A binding site that mixes greasy side chains with charged and polar ones poses a chemical problem: the binder must cover the hydrocarbon without stranding polar groups away from water. The site here, on a DUF1659 domain-containing protein from Pseudoalteromonas sp., was of that kind. Nothing was measured in the laboratory; all structures and effects came from computational prediction.

Target sequence: MASNIKFFEAKATFVYTVGKQQGSITVGAKSSISKNEDDWKISLALQAGQEVSEKLDTVLSAISLSFQSMELMDEDD

Starting minibinder, 93 residues: NLLAIISWIASVLRARFKKMKTEEERKAFKSLVKRIAKFLIRYLDESGDEDYDEYIDRLEEYLEKLEGGEDDRAIIKRILRLIRRVIRRIKRQ

Backbone model:
């Protein structure tokens, strides 16, 4: 039973607003399993929400996120 | 707001639910459904509004059943419907 040993990577930039604070955040991740574009956007959006929450020490319900751009990285191998 | 992102994710997952064909797709889909449900639970819990406690309890119950691996399709369908209901409820405030 062969394993799909591929490393896919993506980065995405989101614009956030928390109260009067505005900014952008770029988050990235690697996966051993290939993901389509929508799955990358979903995964990175959830990650960005969590990272903004941690960075600004705020609750998720106070955060506004807007997708700006995404870079899909070539597969190594 | 993050609710718009959650709403978009829910709509993507609802559309995909109807079209999945392979076991690989189902496993990846199940993982995403769990992730969005847990994210919504955190969102609701952090809001501090007790009116959402019923939704949190129900989502947690479905997640526990999904971890058991029984009737995944039926449980996923209920989770997606509940997420839609929760989003509608929040938007009405």
């Amino acid at each position: 039973m062969a394993s799909n040993i591929k490393f896919f990577e993506a980065k995405a930039t989101f614009v956030y607003t928390v109260g009067k604070q505005q900014g952008s955040i770029t988050v990235g991740a690697k996966s051993s399993i290939s993901k389509n574009e929508d799955d990358w956007k979903i995964s990175l959006a959830l990650q960005a929400g969590q990272e903004v929450s941690e960075k600004l020490d705020t609750v998720l319900s106070a955060i506004s996120l807007s997708f700006q751009s995404m870079e899909l990285m070539d597969e190594d191998d | 707001n993050l609710l718009a992102i959650i709403s978009w994710i829910a709509s993507v997952l609802r559309a995909r639910f109807k079209k999945m064909k392979t076991e690989e797709e189902r496993k990846a889909f199940k993982s995403l459904v769990k992730r969005i449900a847990k994210f919504l639970i955190r969102y609701l819990d952090e809001s501090g509004d007790e009116d959402y406690d019923e939704y949190i309890d129900r989502l947690e119950e479905y997640l526990e059943k999904l971890e058991g691996g029984e009737d995944d399709r039926a449980i996923i369908k209920r989770i997606l419907r509940l997420i839609r209901r929760v989003i509608r409820r929040i938007k009405r405030q």

The binder laid its first two helices against a largely helical face of the target. Each mutant was compared with the parent, the best design up to that point. Changed residues always belong to the binder, and the partners they touch to the target.

The first mutant changed Arg35 to Glu and Tyr43 to Gln, both in helix 2. The arginine had hydrogen-bonded to target Ser43 and leaned on Leu46, while the tyrosine covered Leu60 and Ser61. Predicted binding was greatly reduced. No reliable complex emerged, perhaps owing to the charge reversal, the missing ring, or both.

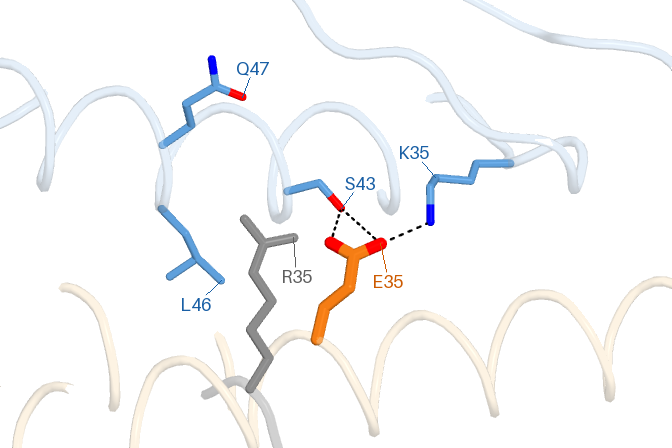
Arg35 to Glu near target Ser43 and Leu46, with the old side chain gray, the new one orange and target residues blue. These views use one predicted model apiece and draw its polar contacts as dashes; a bond that most other predictions lack is treated as absent in the text.

Next came Arg16 to His, Leu32 to Met and Glu46 to Gln. Arg16, in helix 1, had formed a salt bridge with target Asp39, which Leu32 also touched; Glu46 had rested on target Val59 and hydrogen-bonded to the Leu60 backbone. The modelled interface deteriorated. Gln46 kept those contacts and Met32 shifted to target Ile42 and Ser43, but the shorter, mostly neutral histidine lost the salt bridge, a plausible cause.

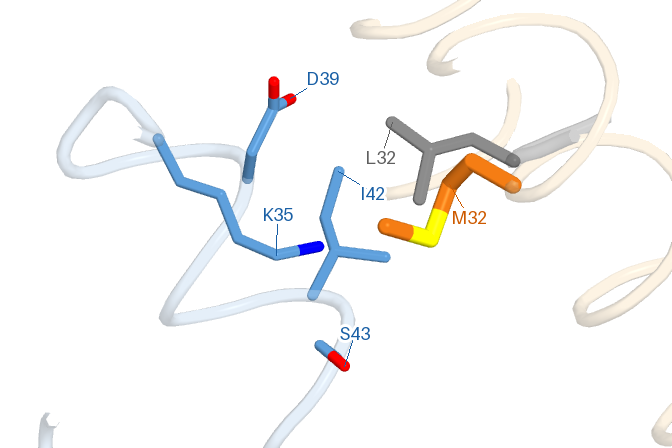
Leu32 to Met beside target Asp39, Ile42 and Ser43.

Another mutant combined Ile5 to Leu, Tyr43 to Leu and Glu46 to Asp. Ile5 had only grazed target Ala45 and Leu65, while the other two flanked Leu60. The combination was predicted to weaken binding severely. Leu5 reached target Ala45 and Asp46 preserved the glutamate's contacts, but Leu43 hardly met Leu60, suggesting that it could not replace a broad ring.

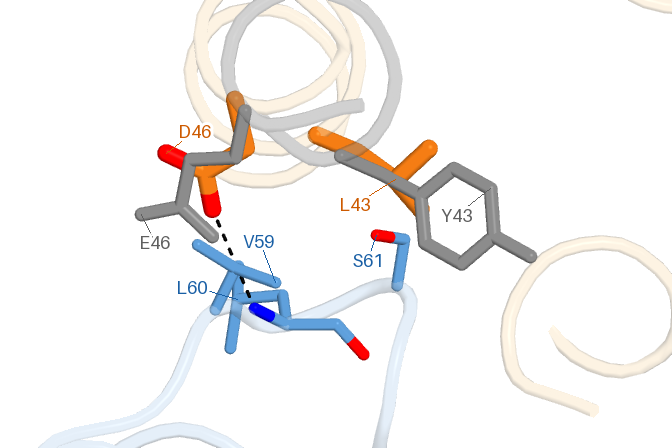
Glu46 to Asp and Tyr43 to Leu near target Val59, Leu60 and Ser61.

Arg16 to Lys, Glu46 to Phe and Ser47 to Met altered the partners of target Asp39 and Val59, plus a serine that brushed Ser61. Predicted binding fell steeply. The model found no convincing arrangement; added bulk in helix 2 may have interfered, though no change was isolated.

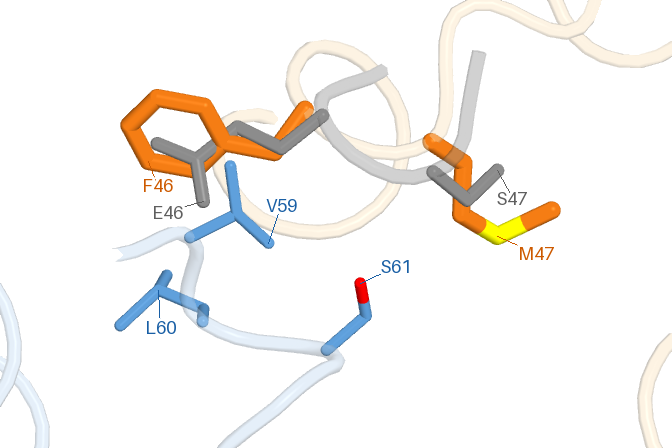
Glu46 to Phe and Ser47 to Met by target Val59, Leu60 and Ser61.

Ile9 to Leu was tried alone, at a helix 1 position lying against target Ile42 and Leu46. The modelled interface deteriorated sharply. Leucine kept only Ile42, and the binder's N-terminus lost its backbone hydrogen bonds to target Ile63 and Ser64. These isomers branch at different carbons, so shape probably mattered more than hydrophobicity.

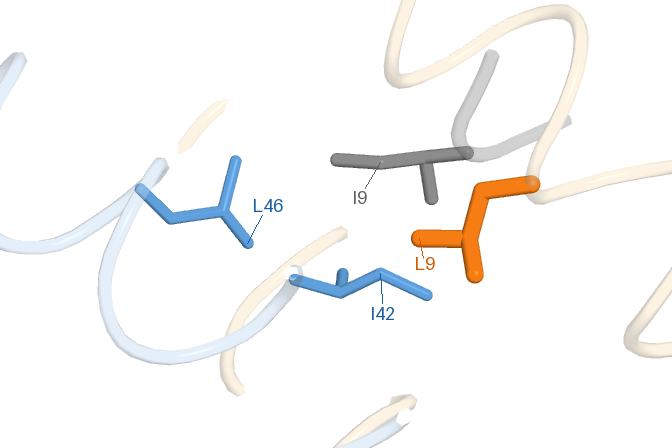
Ile9 to Leu against target Ile42 and Leu46.

Arg35 to Gln revisited the residue bonded to the side chain and backbone of target Ser43. Predicted binding improved, and this mutant became the parent in place of the starting design. Glutamine preserved those bonds and the packing on target Leu46, while binder Leu32 gained Ile42, although some contacts near the N-terminus lapsed. A neutral amide apparently did the job without holding a charge beside a greasy patch.

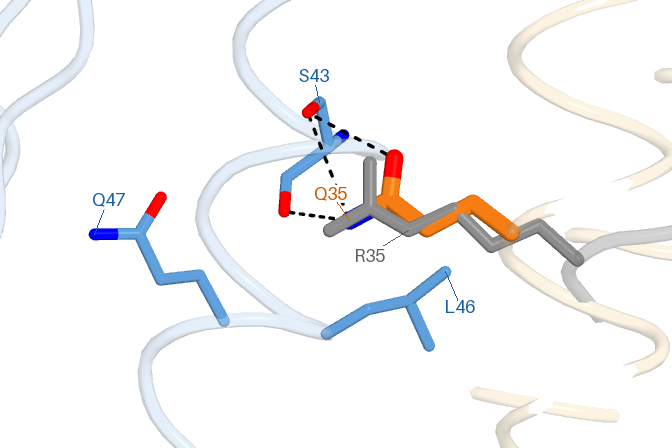
Arg35 to Gln near target Ser43 and Leu46.

Ile9 to Leu then accompanied Thr22 to Asn and Glu25 to His. Ile9 had bridged target Ile42 and Leu46, the loop residue Thr22 had no stable partner, and Glu25 skimmed Lys6. Predicted binding was much reduced. Neither Asn22 nor His25 engaged the target, and Leu9 again let go of Leu46, making it the likeliest cause.

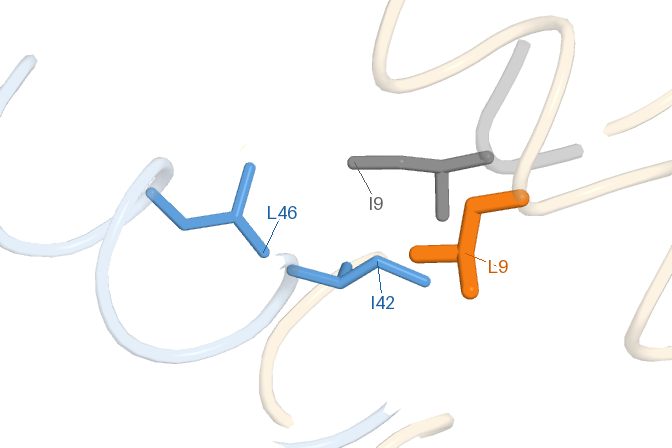
Ile9 to Leu beside target Ile42 and Leu46.

Leu2 to Met, Arg16 to Asn and Tyr43 to Asn came together. Leu2 had nestled among target Leu60, Ile63 and Leu65; the others supplied the Asp39 salt bridge and the ring over Leu60. The changes were predicted to weaken binding drastically. No dependable complex remained, possibly because widely separated anchors were disturbed at once.

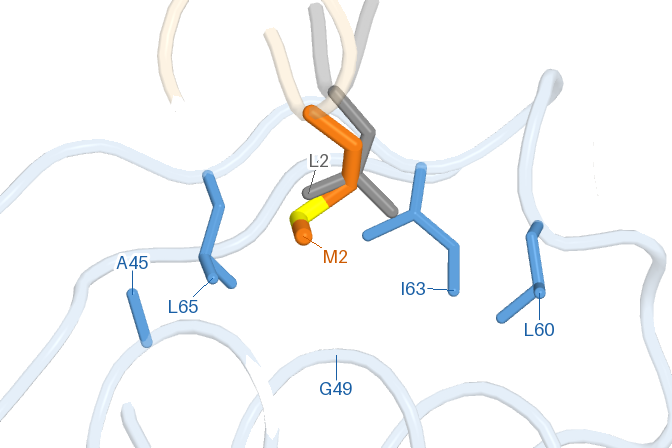
Leu2 to Met among target Leu60, Ile63 and Leu65.

Glu25 to Leu and Ile36 to Phe replaced helix 2 residues that had only glancing contact with target Lys6 and Leu46, respectively. Predicted binding was essentially unchanged, so the parent stayed. Leu25 found no partner, while Phe36 settled on Leu46 and several contacts appeared elsewhere. Why these brought no benefit was unclear.

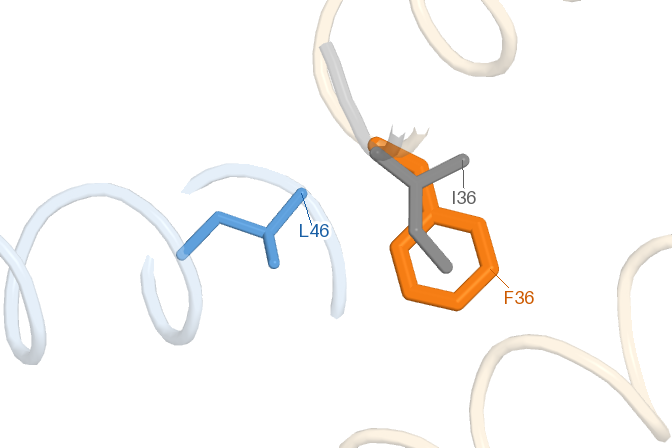
Ile36 to Phe next to target Leu46.

Arg16 to Lys was paired with Ala28 to Val. The arginine had bridged to target Asp39, and the alanine, in helix 2, scarcely reached Ile33, Ser34 and Asp39. The modelled interface improved, and both changes were carried forward. Lysine maintained the salt bridge, valine packed against target Ile33, Lys35 and Asp39, and binder Lys27 also met Ile33. Filling a gap probably helped, though lysine may have shared the credit.

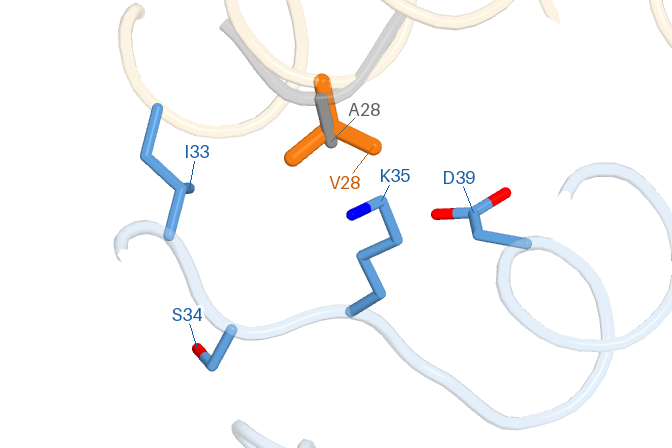
Ala28 to Val near target Ile33, Lys35 and Asp39.

Ile9 to Met put a longer, unbranched chain at the contact with target Ile42 and Leu46. This was predicted to weaken binding. Methionine kept both partners and added Ala45, but binder Gln35 lost its packing and its bond to the target Ser43 backbone. A local gain seemingly unsettled the neighboring helix.

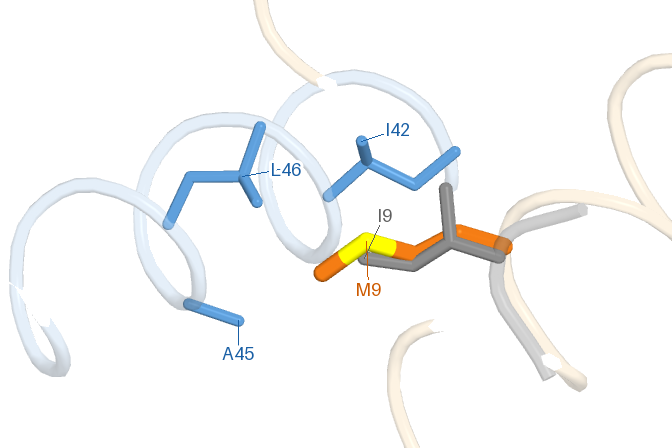
Ile9 to Met among target Ile42, Ala45 and Leu46.

Lys16 to Leu and Phe39 to Leu removed the charge facing target Asp39 and the helix 2 ring spanning Leu46, Gln50 and Leu60. Predicted binding dropped heavily. The binder could not be placed with confidence, and either loss might have been responsible.

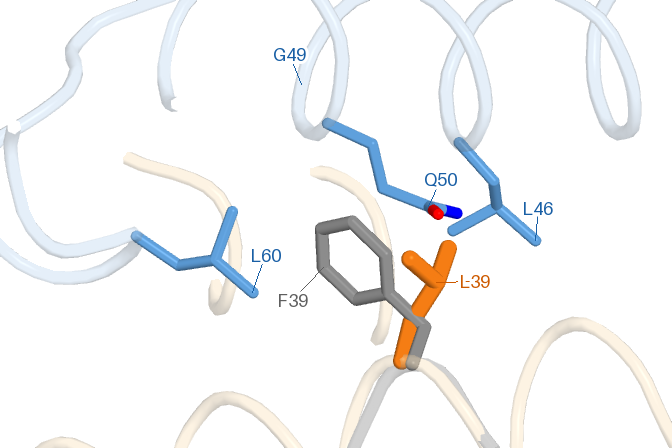
Phe39 to Leu, with the mutant laid onto the parent's pose, near target Leu46, Gln50 and Leu60.

Leu2 to Phe was combined with Ile9 to Met. Leu2 had touched target Gly49, Leu60, Ile63 and Leu65, and Ile9 had sat on Ile42 and Leu46. The modelled interface deteriorated. Phe2 gave up Leu60 and the backbone bond to Ile63, and binder Gln35 loosened as before. Since Met9 alone had been unfavorable, the ring's own effect remained uncertain.

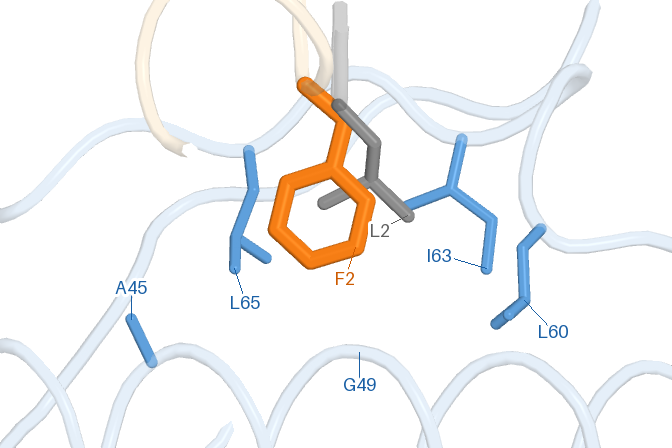
Leu2 to Phe among target Gly49, Leu60, Ile63 and Leu65.

A further mutant carried Asn1 to Ser, Arg42 to Val and Ser47 to Leu. Asn1 had made a backbone hydrogen bond with target Ser64, Arg42 had bonded to Ser53 and packed on Leu60, and Ser47 lacked a steady partner. The set was predicted to strengthen binding and became the parent. Ser1 retained its bond, Val42 kept only Leu60, and Leu47 grazed target Ser61. A less polar rim around Leu60 may have helped, but the contacts offered no clear explanation.

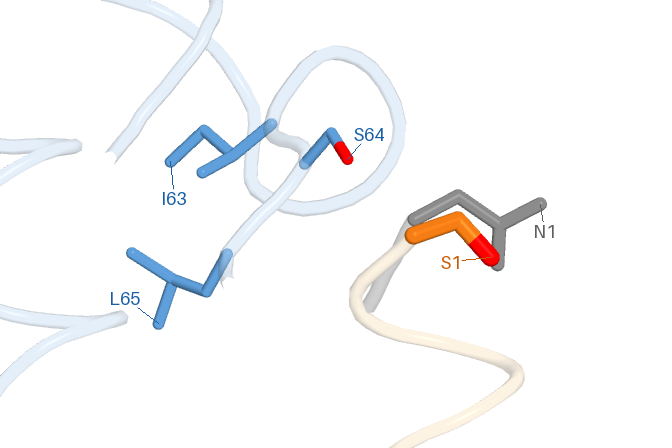
Asn1 to Ser beside target Ile63, Ser64 and Leu65.

Lys16 to Pro changed only the salt-bridge partner of target Asp39. Predicted binding was greatly reduced. Proline made no lasting contact, and because it also disrupts helices, the damage may have gone beyond the missing charge.

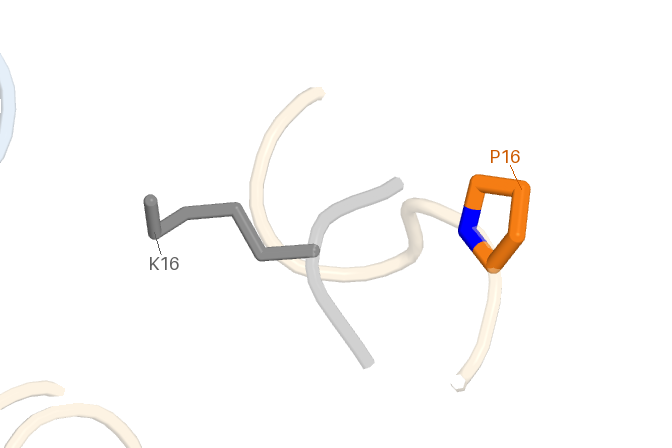
Lys16 to Pro, with the parent laid onto the new pose and no target residue close enough to be drawn.

Ile5 to Met and Glu24 to Ile altered residues that had packed on target Leu65 and hydrogen-bonded to Ser34, respectively. The modelled interface held about level, and the parent was retained. Met5 moved to target Ala45 and Leu46, while Ile24 lost the bond, so gains and losses may have cancelled.

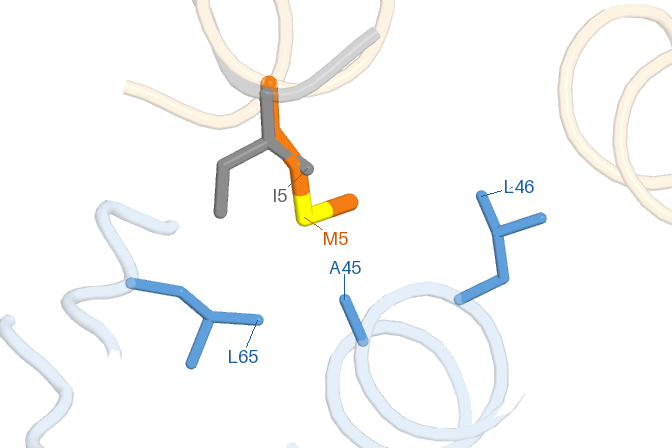
Ile5 to Met near target Ala45, Leu46 and Leu65.

Glu46 to Pro replaced the residue resting on target Val59 and bonded to the Leu60 backbone. Predicted binding was about the same, and the change was not adopted. Proline kept Val59 without the hydrogen bond, suggesting that this bond was dispensable.

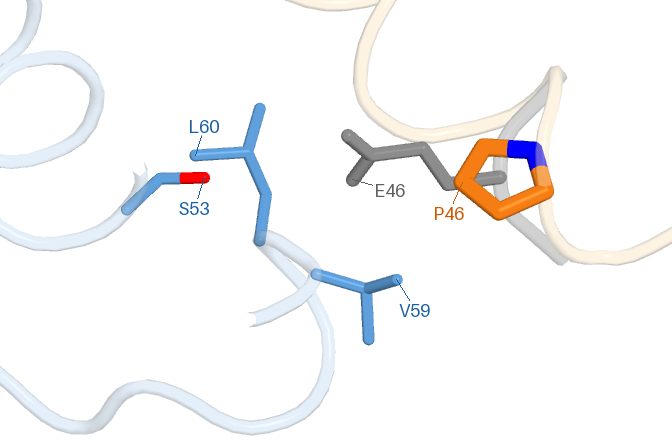
Glu46 to Pro near target Val59 and Leu60.

The best design thus carried Asn1 to Ser, Arg16 to Lys, Ala28 to Val, Arg35 to Gln, Arg42 to Val and Ser47 to Leu. Its interface was confidently modelled, and its predicted binding was greatly improved over the start.

Final sequence: SLLAIISWIASVLRAKFKKMKTEEERKVFKSLVKQIAKFLIVYLDELGDEDYDEYIDRLEEYLEKLEGGEDDRAIIKRILRLIRRVIRRIKRQ

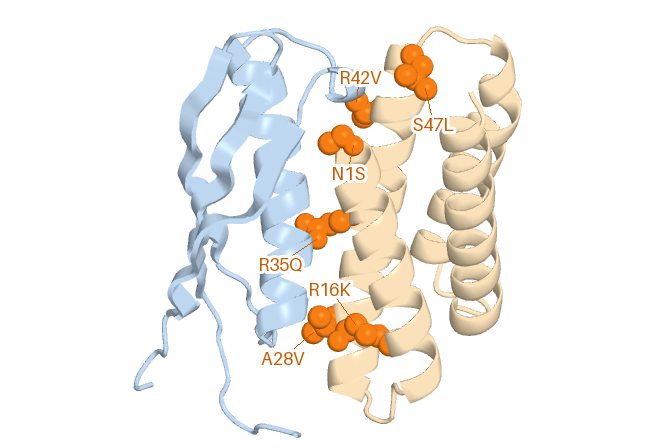
The final complex, with the target pale blue, the binder pale orange and side chains that differ from the start as orange spheres.

Against this target, the predictions favored a fitted hydrophobic core: binder Ile9 on target Ile42 and Leu46, binder Leu2 among target Leu60, Ile63 and Leu65, and the binder's Phe39 and Tyr43 rings around target Leu60, although Leu2 and the rings were never changed alone. They also favored a positive side chain at binder position 16 for target Asp39 and a neutral amide at 35 for target Ser43. Compact hydrophobic residues at binder positions 28 and 42 featured in improved combinations, while 5, 24, 25, 36 and 46 tolerated some variation. The changes to avoid, by these predictions, were leucine or methionine at binder position 9, loss of the charge at 16, and smaller replacements for the rings.